# Design review: an antibody Fv against Avd

The target was the bacterial diversity-generating retroelement protein Avd.

Target sequence: MAEDLKLVQKSYDLCQWMFAHTNKFPKSHRFSIAVRIEVLFLDFLEAVSLAEYRRNKLPLLQKADEQLFRLRLLVRLSHAMKFINTNSYEFAAQGLNELGRILGGLIKKQPAA

Starting Fv, with heavy and light chains each numbered sequentially: VH: QVQLQESGPGLVKPSETLSLTCTVSGFSISSGSWHWVRQAPGKGLEWLGVIRVSEGTNYNTPFTSRLTISVDTSKNQFSLKLSSVTAADTAVYYCARSEPNGAAHWGQGTLVTVSS VL: EIVLTQSPDFQSVTPKEKVTITCRASQSVSKLLHWYQQKPDQSPKLLIKHITELQSGIPSRFSGSGSGTDFTLTINSLEAEDAATYYCQQSYSDTQTFGQGTKLEIK

All structures and effects described here came from comparing computed models of the interface, and none was measured.

## Step 1: light L32Y

Light Leu32, in CDR-L1, lay against target Asn87 and Phe91. Predicted binding after L32Y was far worse than that of the parent sequence, the best design so far, which was kept. The variant could not be placed reliably on Avd, perhaps because tyrosine fitted poorly in a space suited to leucine.

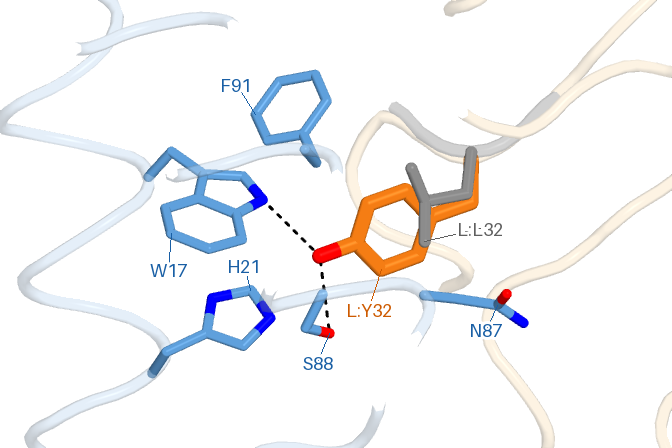
Light L32Y near target Trp17, Asn87 and Phe91, with the old side chain gray, the new one orange and target residues blue. Here and below, any dashes link polar atoms that lie close in one sampled model; the text counts only contacts that most of the models share.

## Step 2: light L32Y and S91T

The same substitution was paired with S91T in CDR-L3, where the backbone of light Ser91 hydrogen-bonded to target Asn87. Modelled binding suffered badly, and both were dropped. Again no dependable complex emerged. Since L32Y had done this alone, little could be learned about threonine.

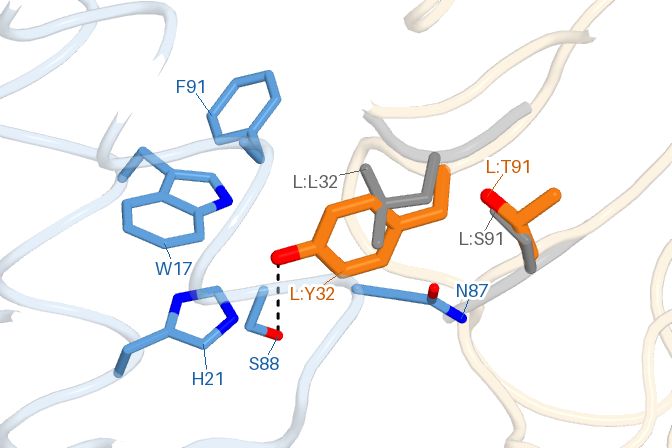
Light L32Y and S91T beside target Asn87, Ser88 and Phe91.

## Step 3: heavy R52H, light S30L and Q96E

Heavy Arg52 touched target Thr86 and hydrogen-bonded to Asn87. Light Ser30 bonded through its backbone to target Trp17, while light Gln96 only grazed Asn87. The combination was a predicted improvement and became the parent sequence.

Light Leu30 kept the backbone bond and added packing against target Ala20 and His21, and light Glu96 hydrogen-bonded to Asn87. Heavy His52 retained only the Thr86 contact, while heavy Glu55 gained a bond to target His79. Leucine covering more helix surface and a carboxylate accepting a bond from the asparagine amide were both plausible gains, though neither was isolated.

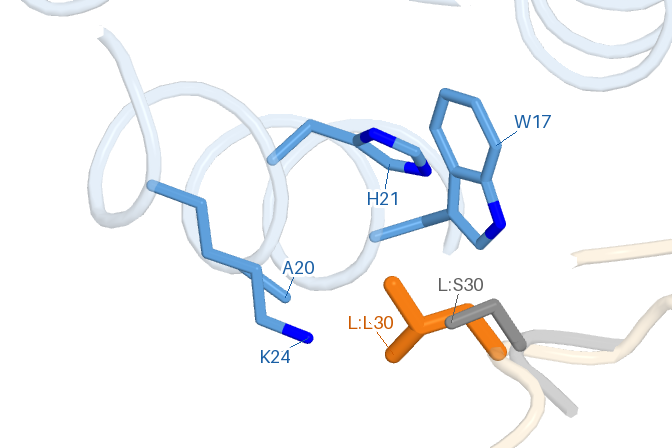
Light S30L with target Trp17, Ala20, His21 and Lys24.

## Step 4: light L32F

Phenylalanine replaced light Leu32 beside target Asn87 and Phe91. What this did was sharply reduce computed binding, so leucine stayed. The ring met target Trp17, Ser88 and Phe91 but left Asn87, and light Leu30 lost its backbone bond to Trp17. The differently shaped side chain probably nudged CDR-L1 out of position.

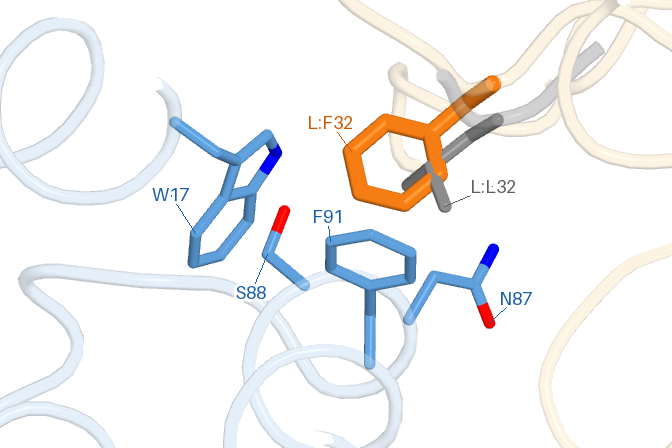
Light L32F among target Trp17, Asn87, Ser88 and Phe91.

## Step 5: light S91R and S93D

Light Ser91 made its backbone bond to target Asn87, and light Ser93 brushed Asn85. Binding after these substitutions was predicted to be much weaker, and the parent sequence stood. The binding geometry was uncertain. Arginine may have been too long for the site, but its effect could not be separated from the aspartate's.

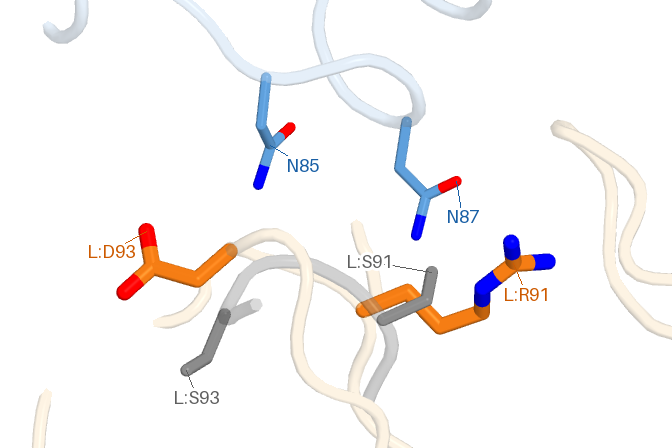
Light S91R and S93D laid onto the earlier design's pose, with target Asn85 and Asn87.

## Step 6: heavy P100K, light S91N and Y92F

Heavy Pro100 rested against target Glu90 and Gln94, and light Ser91 bonded to Asn87. Light Tyr92 touched target His21 and hydrogen-bonded to Lys24 and, through its backbone, to Asn85. Predicted binding was essentially unaffected, and the substitutions were not adopted.

Heavy Lys100 traded the packing for a backbone bond to Glu90. Light Asn91 kept its bond and added contact with Asn87, light Phe92 lost the Lys24 bond along with the hydroxyl, and light Glu53 gained a bond to Gln94. These changes may have cancelled out.

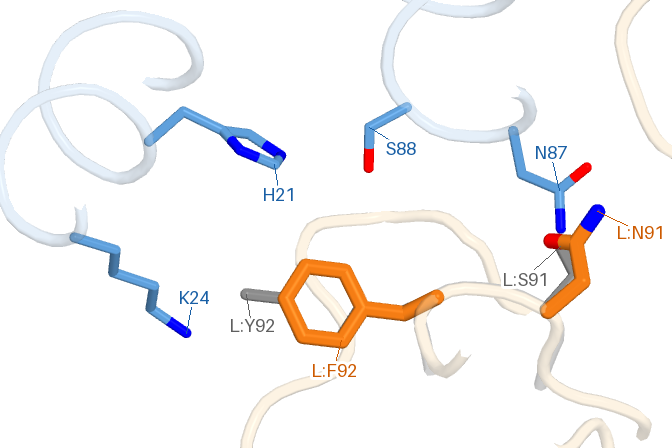
Light Y92F and S91N with target His21, Lys24, Asn87 and Ser88.

## Step 7: heavy P100A, light K31R and L32F

Heavy Pro100 contacted target Glu90 and Gln94, light Lys31 lay along Trp17 and Phe91, and light Leu32 met Asn87 and Phe91. The set was a computed regression from the parent sequence and was discarded.

Heavy Ala100 kept both contacts and added a backbone bond to Glu90, while light Arg31 lost Phe91. Light Phe32 sat as in step 4, and light Leu30 again lost its Trp17 bond, making phenylalanine the likeliest cause.

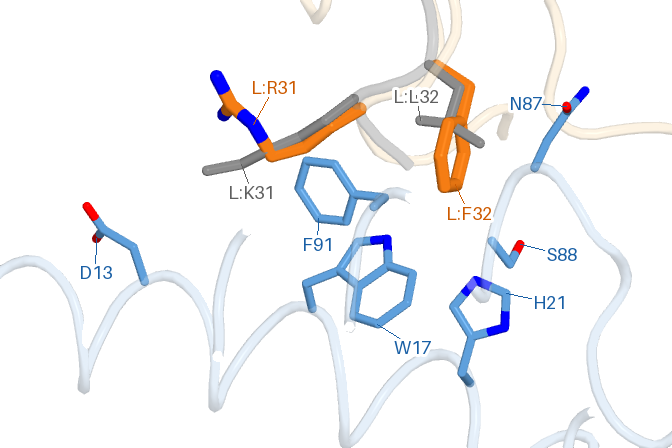
Light L32F and K31R near target Asp13, Trp17, Asn87 and Phe91.

## Step 8: heavy E55Y and light L32W

Heavy Glu55 hydrogen-bonded to target His79 and Thr86, and light Leu32 adjoined Asn87 and Phe91. Introducing the two aromatics greatly reduced expected binding, and neither was kept. No reliable arrangement was found. Crowding by tryptophan would fit the earlier results at light position 32, although the tyrosine may have contributed.

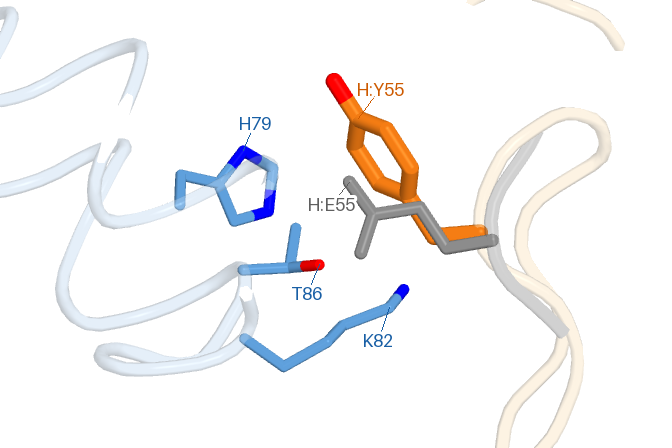
Heavy E55Y laid onto the earlier design's pose, with target His79, Lys82 and Thr86.

## Step 9: light L32Q, Y92V and S93G

Light Leu32 touched target Asn87 and Phe91, light Tyr92 engaged His21, Lys24 and Asn85, and light Ser93 skimmed Asn85. Modelled binding afterwards was far below that of the parent sequence, which was retained. The new contacts were unresolved. A polar amide beside Phe91 or a loop loosened by glycine could have been responsible.

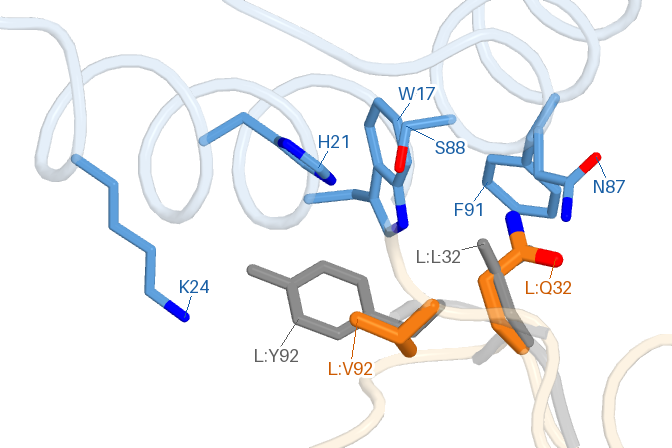
Light L32Q and Y92V laid onto the earlier design's pose, near target His21, Lys24, Asn87 and Phe91.

## Step 10: heavy E55H and E99D

Heavy Glu55, in CDR-H2, bonded to target His79 and Thr86, whereas heavy Glu99, in CDR-H3, had no consistent target contact. Predicted binding improved, and both substitutions entered the parent sequence. Heavy His55 gave up the hydrogen bonds and leaned against His79, while heavy Asp99 made no lasting contact. These contacts did not readily explain the gain.

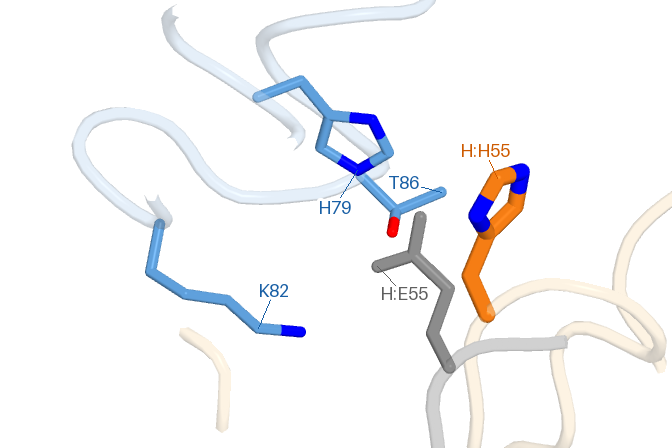
Heavy E55H beside target His79, Lys82 and Thr86.

## Step 11: light E96L

Light Glu96 hydrogen-bonded to target Asn87. Its replacement was a large predicted regression and was rejected. The Fv no longer had a well-defined placement. Leucine's side chain cannot hydrogen-bond, suggesting that Asn87 needed a polar partner here.

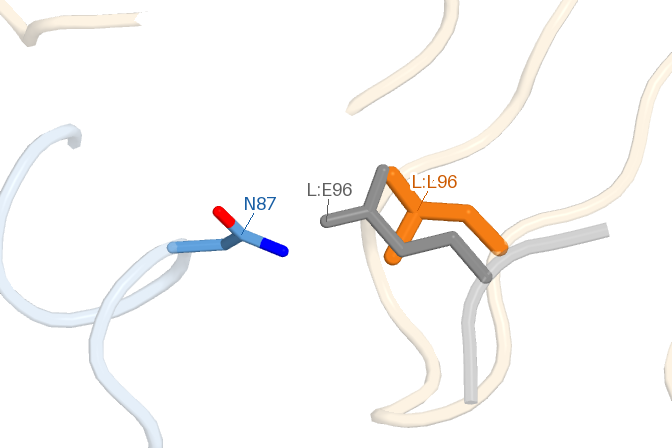
Light E96L with target Asn87.

## Step 12: heavy N101G, light Y92F and E96N

Heavy Asn101 and light Glu96 both bonded to target Asn87, the former to its backbone, and light Tyr92 contacted His21 and Asn85. Together the substitutions cut computed binding severely, and none was carried forward. No trustworthy complex resulted, plausibly because two partners of Asn87 were shortened at once.

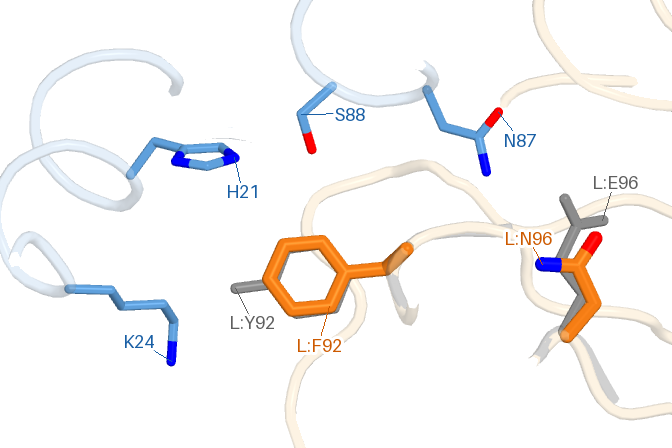
Light Y92F and E96N near target His21, Lys24 and Asn87.

## Step 13: light L30I and D94K

Light Leu30 covered target Trp17, Ala20 and His21, and light Asp94 hydrogen-bonded to Asn85. Binding was predicted to be far poorer than that of the parent sequence, which stayed in place.

Light Ile30 preserved leucine's contacts and reached target Lys24, but light Lys94 had no stable partner. Contact with target Thr86 passed from heavy His52 to heavy His55. The charge reversal seemed the likelier cause, though it was not tested alone.

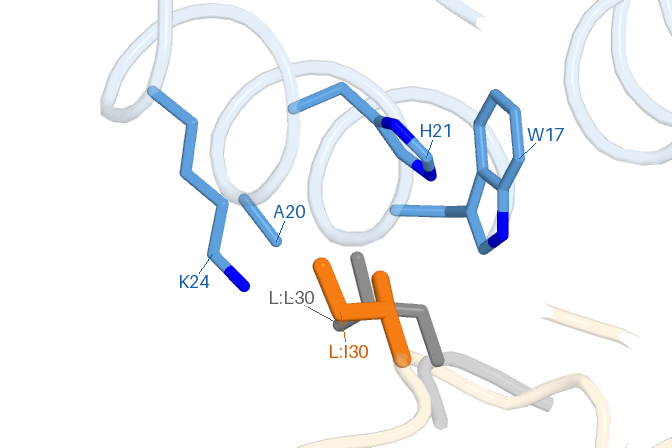
Light L30I with target Trp17, Ala20, His21 and Lys24.

## Step 14: light K31Y and S91Y

Light Lys31 lay across target Trp17 and Phe91, and the light Ser91 backbone bonded to Asn87. With two tyrosines, modelled binding suffered heavily, so both were set aside. The docking was too uncertain to interpret, and either ring may have been too bulky.

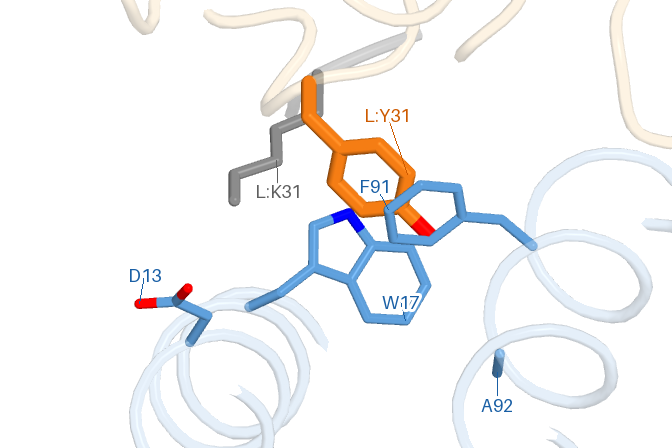
Light K31Y laid onto the earlier design's pose, with target Asp13, Trp17, Phe91 and Ala92.

## Step 15: heavy S33R and light D94V

Heavy Ser33, in CDR-H1, just reached target Glu90, and light Asp94 bonded to Asn85. The pair was a steep computed regression and was dropped. Arginine could in principle pair with Glu90, but no credible complex appeared. Its bulk or the loss of the aspartate might explain the result.

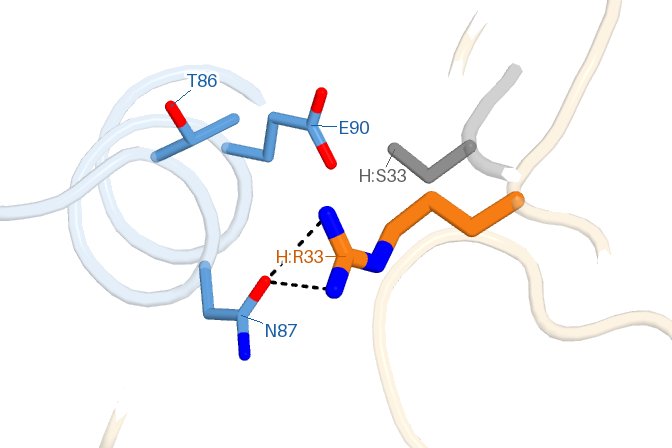
Heavy S33R near target Thr86, Asn87 and Glu90.

## Step 16: light D94Y

This step replaced only light Asp94, a hydrogen-bond partner of target Asn85. It strongly reduced predicted binding, and aspartate was retained. Tyrosine touched Asn85 without bonding, and target Thr86 again passed from heavy His52 to heavy His55. Together with the lysine and valine variants, this suggested a need for a short, acidic acceptor.

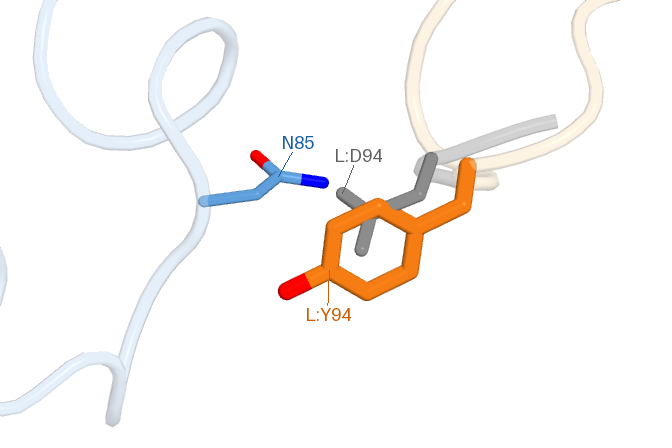
Light D94Y beside target Asn85.

## Step 17: light Y92D

Light Tyr92 rested on target His21 and bonded through its backbone to Asn85. Predicted binding after Y92D was better, and the variant became the parent sequence.

Light Asp92 kept only the backbone bond. Heavy Ser33 gained a hydrogen bond to target Glu90 and heavy His55 reached Thr86, while heavy Asn101 lost its packing against Asn87 and light Asp94 its bond to Asn85. Removing the ring may have let the Fv resettle. A negative charge may also have suited nearby target Lys24, although no direct bond appeared.

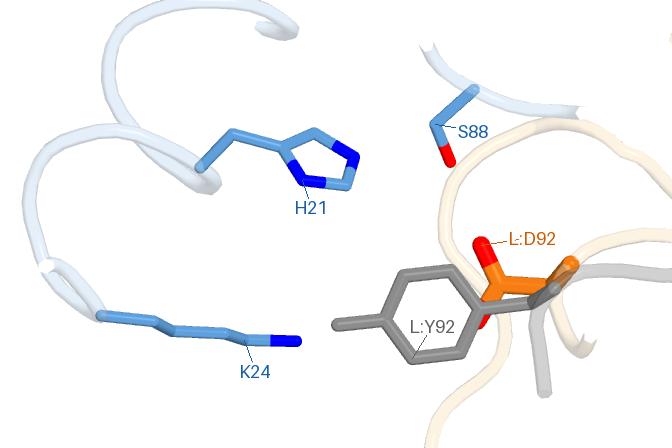
Light Y92D with target His21, Lys24 and Ser88.

## Step 18: light L32M

Light Leu32 still met target Asn87 and Phe91. With methionine, expected binding suffered, so leucine remained. Light Met32 touched target Ser88 and Phe91. Heavy Asn101 and light Asp94 regained the contacts lost in step 17, but light Leu30 exchanged its Trp17 backbone bond for packing. As with phenylalanine, hydrophobicity apparently could not replace leucine's branched shape.

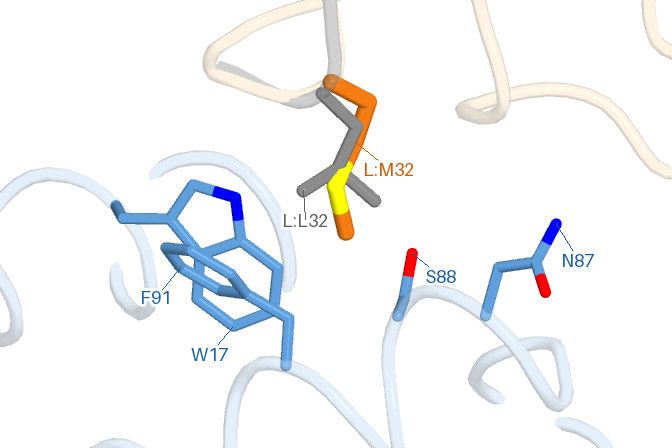
Light L32M among target Trp17, Asn87, Ser88 and Phe91.

## The resulting design

The best design came from step 17 and carried heavy R52H, E55H and E99D with light S30L, Y92D and Q96E. Its interface was confidently modelled, and its predicted binding was far better than the starting Fv's.

Final sequence: VH: QVQLQESGPGLVKPSETLSLTCTVSGFSISSGSWHWVRQAPGKGLEWLGVIHVSHGTNYNTPFTSRLTISVDTSKNQFSLKLSSVTAADTAVYYCARSDPNGAAHWGQGTLVTVSS VL: EIVLTQSPDFQSVTPKEKVTITCRASQSVLKLLHWYQQKPDQSPKLLIKHITELQSGIPSRFSGSGSGTDFTLTINSLEAEDAATYYCQQSDSDTETFGQGTKLEIK

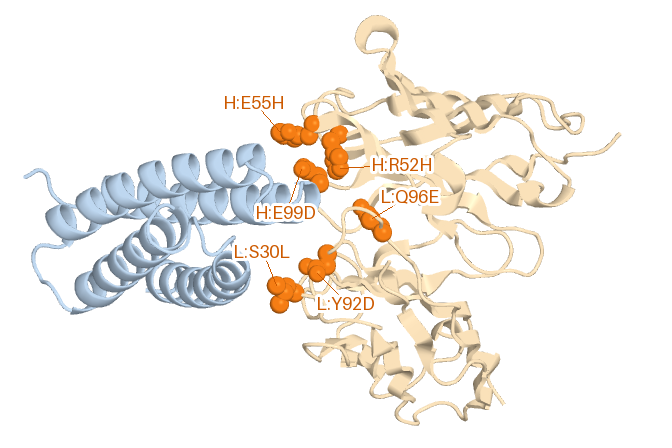
The whole final complex, with Avd pale blue, the Fv pale orange and side chains that differ from the start as orange spheres.

## What Avd wanted from a binder

The predictions favored a polar network around target Asn85, Thr86 and Asn87. In the final model, Asn87 hydrogen-bonded with light Glu96, heavy Asn101 and the backbones of light Ser91 and Ser93, while light Asp94 bonded to the target backbone at Thr86 and Asn87. Single substitutions supported acidic side chains at light positions 92, 94 and 96.

Against target Trp17, Ala20, His21 and Phe91, the models favored closely fitted packing from light Leu30, Lys31, Leu32 and His50. Leucine was preferred to every alternative tried at light position 32. On the heavy side, His52 and His55 between them covered target Thr86 and His79, while heavy Ser33, His52, Asp99 and Pro100 engaged Glu90 or Gln94, though their individual contributions were not isolated.

The predictions argued against aromatics or methionine at light position 32, replacing the acids at light positions 94 and 96, and disturbing the backbone bond from light Leu30 to target Trp17. Large side chains at light position 91 also looked unfavorable, but only on the evidence of combined substitutions.